# A nanobody interface on a CBS domain-containing protein

The surface covered by the nanobody lay mostly on strands and adjoining loops of its target, a CBS domain-containing protein from Muribaculaceae. It combined hydrophobic and aromatic side chains with a cluster of acidic residues near the C-terminus.

Target sequence: MIPTHMDAIHISTARRIMEENEFSVSFLTAAGEIRHIDRAVSLRYDYLTGTRNIKCLFDDRPPNIRRIRDVFIYEINDIEVYI

Starting nanobody: QVKLEESGGGLVQAGGSLRLSCAASERTPHVRLMAWFRQAPGAEREFVAVILRNRDATYYADSVKGRFTISRDNAKVTVYLQMNNLKREDTAVYFCAVIGVRRGRKSRIREVYWGQGTQVTVSS

All structures and binding outcomes were computational estimates, and none was measured. Numbering runs sequentially along each chain, without an antibody numbering scheme. Every swap was made in the nanobody, and each trial was compared with the best design so far, called the reference.

## CDR2 and the target's C-terminus

The first trial swapped asparagine 54 to arginine in CDR2 and was predicted to enhance binding. Asn54 had hydrogen-bonded to the backbone of target Ile83. The arginine instead lay against target Ala8 and Tyr82 and formed a salt bridge with Glu80, suggesting that its length and charge suited this acidic edge. This variant became the reference.

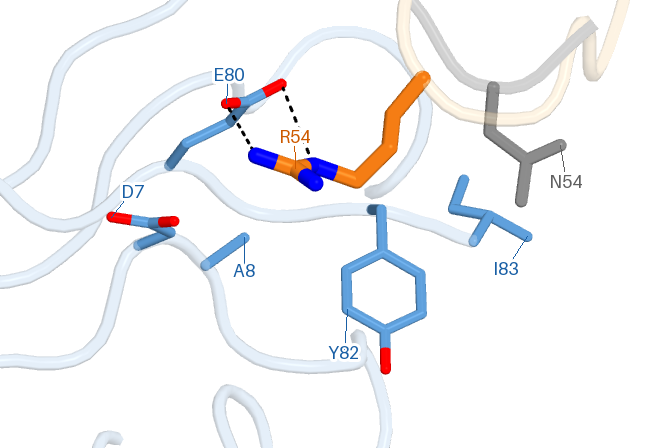
Asparagine 54 to arginine near target Ala8, Glu80, Tyr82 and Ile83, with the old side chain gray, the new one orange and target residues blue. Throughout, dashed lines are the polar contacts of just the one model drawn; the text follows the consensus of the predictions, so the two can differ.

The next trial combined leucine 52 to phenylalanine in CDR2 with isoleucine 99 to histidine and arginine 108 to lysine in CDR3, and was classed as reducing predicted affinity. Position 52 left target Ile83 and only grazed Val71. His99 gained a hydrogen bond to target Tyr74 but lost Leu28, while Lys108 kept the salt bridge to target Glu75 and lost the one to Asp78. No single swap could be blamed.

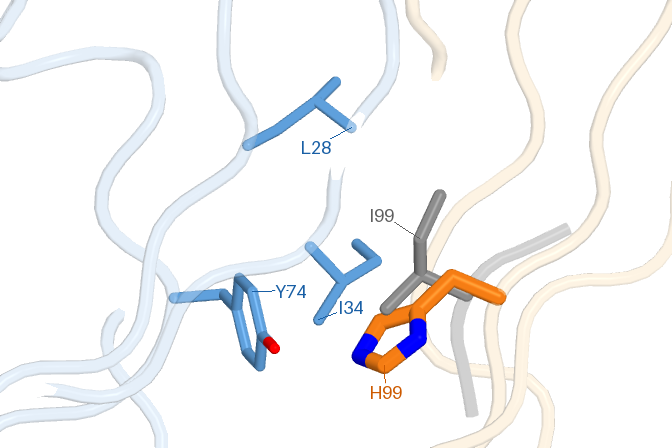
Isoleucine 99 to histidine beside target Leu28, Ile34 and Tyr74.

## Tyr74 and the acidic cluster

Swapping arginine 32 to tyrosine in CDR1 was computed to be negative for binding. The tyrosine still touched target Tyr74 and Glu80, but a hydrogen bond replaced the salt bridge to Glu75, and binder Leu33 lost target Leu28. In this setting, the ring apparently did not compensate for the charge.

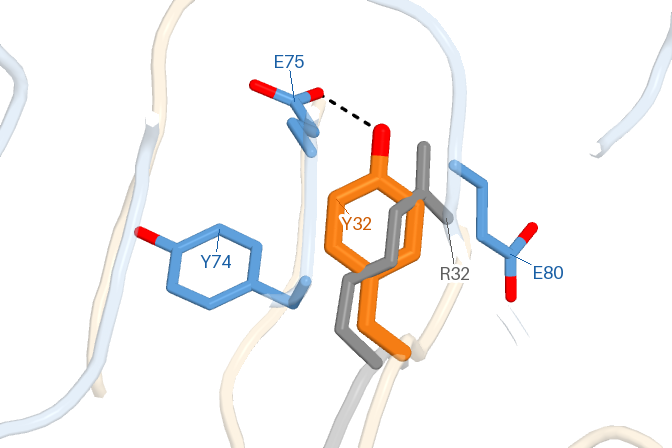
Arginine 32 to tyrosine beside target Tyr74, Glu75 and Glu80.

In the modelled complex, valine 101 to arginine in CDR3 bound less favorably than the reference. The valine had rested on target Tyr74 and Glu75, whereas the arginine merely brushed Asp78. Packing seemed to have been surrendered with no salt bridge in return.

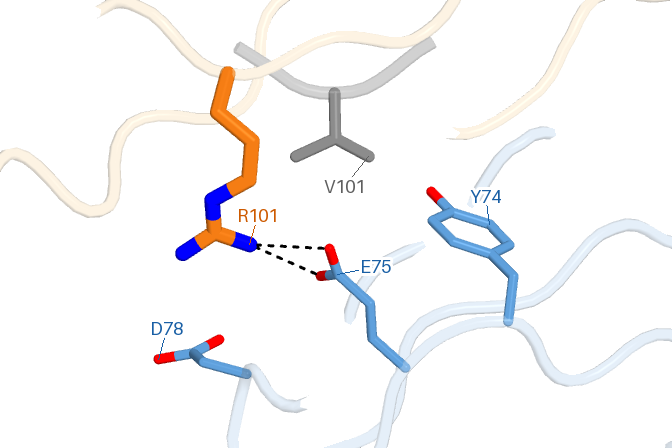
Valine 101 to arginine near target Tyr74, Glu75 and Asp78.

Arginine 32 to glutamate was predicted to reduce binding greatly. The nanobody shifted, and position 32 lost target Tyr74, Glu75 and Glu80, making only glancing contact with Tyr82 and Ile83. Repulsion from the target's glutamates was a likely cause.

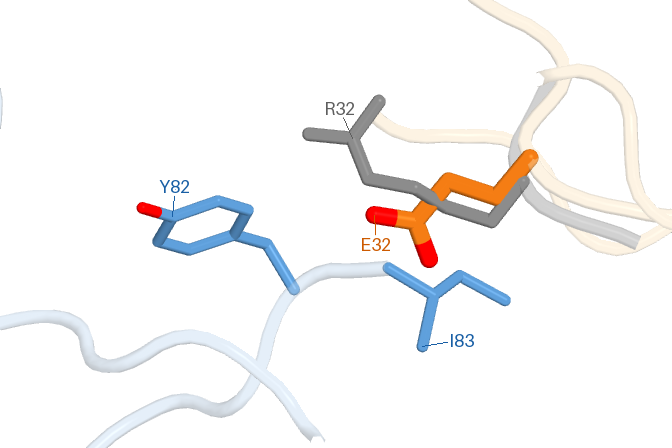
Arginine 32 to glutamate near target Tyr82 and Ile83, with the old binder superimposed on the new pose.

A trial of arginine 55 to lysine in CDR2, valine 101 to methionine and arginine 108 to serine was classed as strongly reducing predicted affinity. The original residues had contacted target Tyr82, Tyr74 and Glu75, and Asp78 and Glu75, respectively. Serine could not reproduce Arg108's salt bridges, but without a reliable model of the complex the cause remained uncertain.

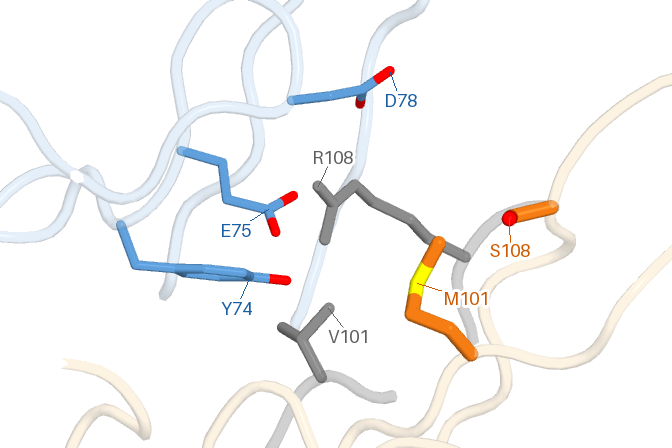
Arginine 108 to serine and valine 101 to methionine near target Tyr74, Glu75 and Asp78.

Leucine 33 to isoleucine in CDR1, with isoleucine 99 to leucine and arginine 110 to leucine in CDR3, was computed to be negative for binding. The pose changed, position 33 moved from target Leu28 and Tyr74 to Phe72, and Leu99 held no consistent contact. Leu110 touched target Tyr74 but gave up the arginine's salt bridges to Glu75 and Asp78 and its hydrogen bond to Ser26. Both altered shape and lost charge may have contributed.

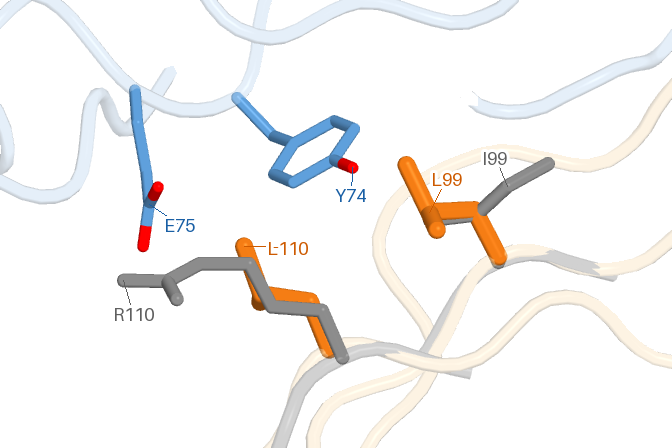
Arginine 110 to leucine and isoleucine 99 to leucine near target Tyr74 and Glu75, with the old binder superimposed on the new pose.

A variant carrying leucine 33 to tyrosine, arginine 55 to lysine and arginine 108 to serine bound far less favorably in the model. It could not be placed with confidence. Tyrosine may have crowded the space Leu33 had filled against target Leu28 and Tyr74, although the other swaps had already appeared together in a variant that fared similarly.

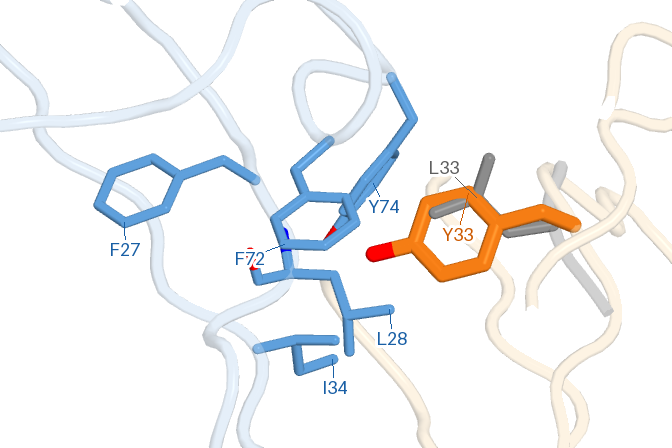
Leucine 33 to tyrosine near target Leu28, Phe72 and Tyr74, with the variant superimposed on the earlier design's pose.

## From Arg69 to Glu80

Tyrosine 59 to leucine in CDR2 was predicted to reduce binding greatly. The side chain kept target Val71 but exchanged Arg69 for Phe72. Elsewhere, binder Arg45 lost its hydrogen bond to the backbone of target Ala31, and binder Arg108 its salt bridge to Glu75. A purely nonpolar residue may have suited the neighborhood of target Arg69 poorly.

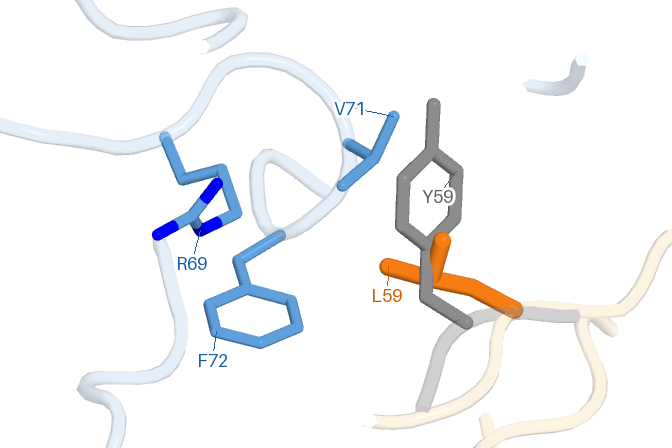
Tyrosine 59 to leucine beside target Arg69, Val71 and Phe72.

The combination of arginine 32 to tyrosine, valine 101 to arginine and arginine 110 to tryptophan was classed as enhancing predicted affinity. In a shifted pose, Tyr32 lay against target Tyr74, Glu80 and Val81 and hydrogen-bonded to the backbone of Ile73 and Val81. Arg101 formed a salt bridge with target Glu80. Trp110 traded the arginine's salt bridges for packing on target Tyr74, Glu75 and Glu80 and a hydrogen bond to Glu75.

The tyrosine and arginine had each been unfavorable alone, so the swaps probably cooperated, with rings covering the site while Arg101 supplied charge. Tryptophan was never tested separately. All three were carried into the new reference.

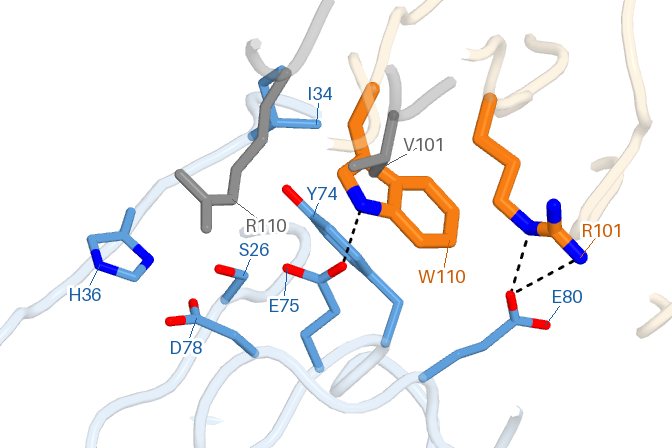
Arginine 110 to tryptophan and valine 101 to arginine near target Tyr74, Glu75, Asp78 and Glu80.

## The flanking contacts and the central strand

Valine 112 to leucine in CDR3 was computed to be negative for binding. Leucine kept target Ile34 and added Glu33, but framework residues Phe37 and Phe47 lost their packing on target Ala30 and Arg69, respectively. The extra bulk may have unsettled the fit.

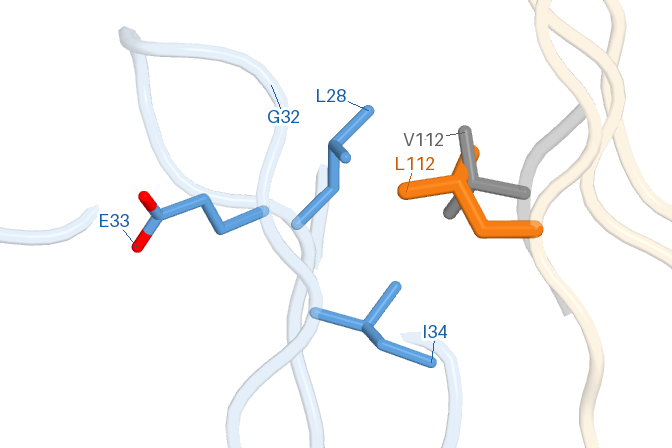
Valine 112 to leucine beside target Glu33 and Ile34.

The tyrosine 59 to glutamine variant was modelled as binding about as favorably as the reference, which was retained. Glutamine preserved the contact with target Val71 and hydrogen-bonded to Arg69. An aromatic ring thus seemed dispensable if the replacement was polar, although leucine had been tested in a different reference.

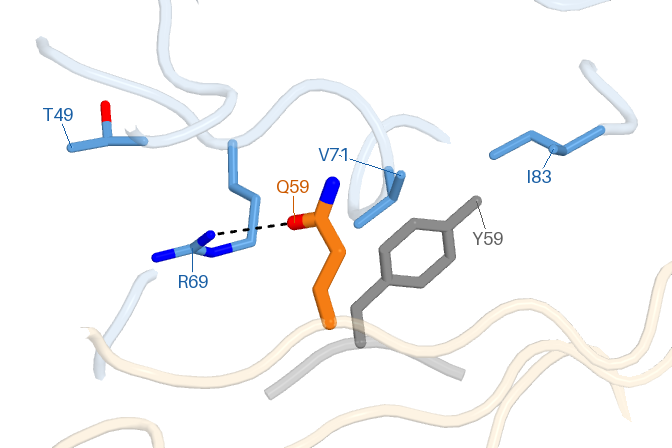
Tyrosine 59 to glutamine beside target Arg69 and Val71.

Arginine 54 to histidine was predicted to leave binding essentially unchanged and was not adopted. Both residues rested on target Tyr82, and histidine added a hydrogen bond to the Ile83 backbone. Arg54 no longer bridged to target Glu80 in this pose, which may explain why its charge mattered little.

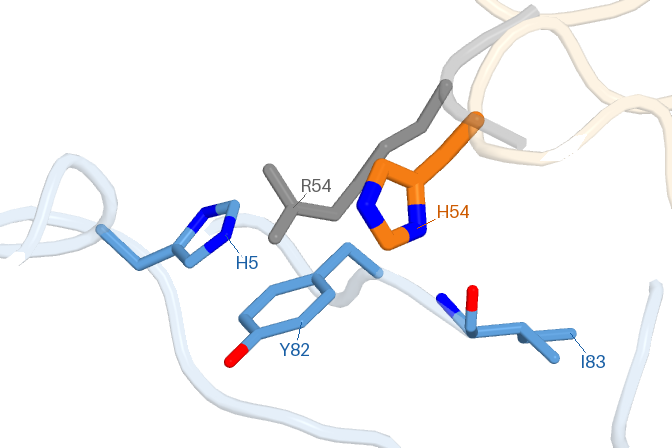
Arginine 54 to histidine beside target Tyr82 and Ile83.

Valine 112 to tryptophan was classed as strongly reducing predicted affinity. No dependable pose emerged. Together with the leucine result, this suggested limited room where valine met target Ile34.

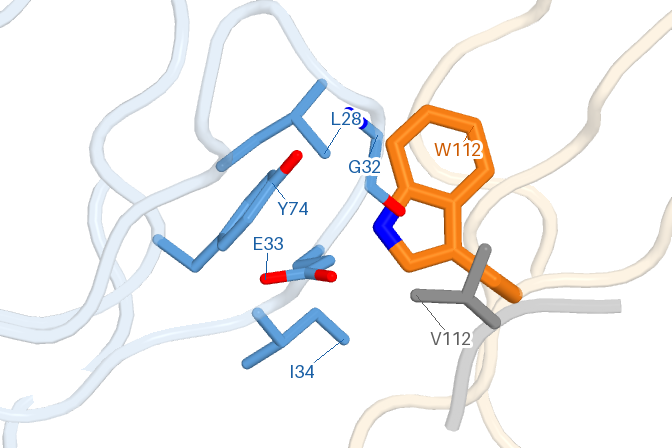
Valine 112 to tryptophan near target Leu28, Glu33 and Ile34.

Tyrosine 32 to leucine was computed to be strongly negative for binding. Leucine retained only target Tyr74, losing the packing on Glu80 and Val81 and the backbone hydrogen bonds. This pose appeared to depend on the tyrosine's reach and hydroxyl group.

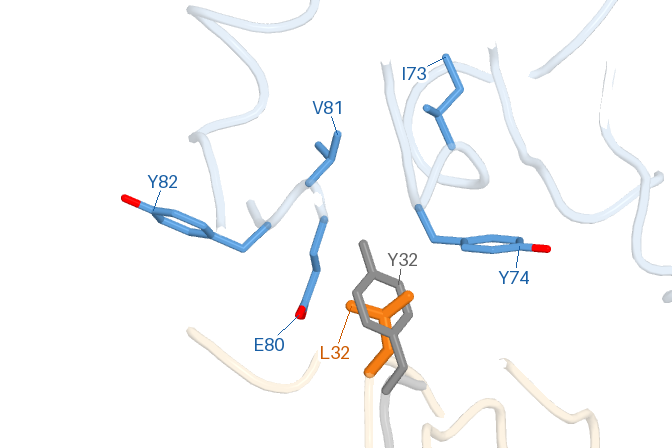
Tyrosine 32 to leucine near target Ile73, Tyr74, Glu80 and Val81.

In the modelled complex, leucine 52 to phenylalanine bound more favorably than the reference and was kept. Leucine had scarcely reached target Val71 and Ile83, while the larger ring packed against both, plausibly filling a hydrophobic gap. The same swap had earlier belonged to an unfavorable combination, in a different pose.

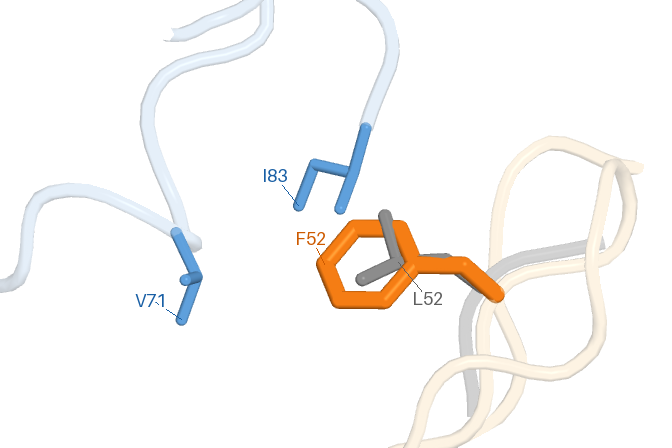
Leucine 52 to phenylalanine beside target Val71 and Ile83.

## What the target favored

This last variant was the best overall and was predicted to bind far better than the start, with a confidently modelled interface. It carried Tyr32, Phe52, Arg54, Arg101 and Trp110.

Final nanobody: QVKLEESGGGLVQAGGSLRLSCAASERTPHVYLMAWFRQAPGAEREFVAVIFRRRDATYYADSVKGRFTISRDNAKVTVYLQMNNLKREDTAVYFCAVIGRRRGRKSRIWEVYWGQGTQVTVSS

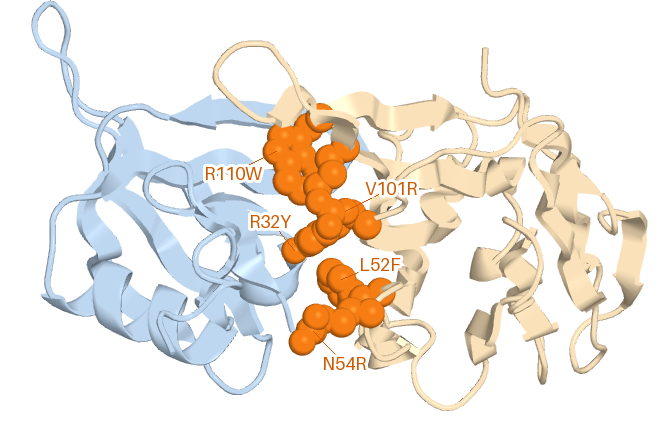
The final complex, with the target pale blue, the binder pale orange and side chains that differ from the start as orange spheres.

The predictions favored aromatic cover with nearby positive charge at target Tyr74, Glu75 and Glu80. Binder Tyr32 and Trp110 provided packing and hydrogen bonds, and Arg101 and Arg108 provided salt bridges. Tyr32, Arg101 and Trp110 were supported only as a set.

At the flanks, the predictions favored phenylalanine at binder position 52 against target Val71 and Ile83, arginine or histidine at 54 against Tyr82, tyrosine or glutamine at 59 near Arg69, and a compact valine at 112 against Ile34. Framework Phe37, Arg45, Phe47 and Trp114, never varied, held the target's Ala30 to Gly32 turn.

The predictions disfavored glutamate or leucine at binder position 32, leucine at 59 and added bulk at 112. They also argued against pairing Lys55 with Ser108, swaps that were never tested apart.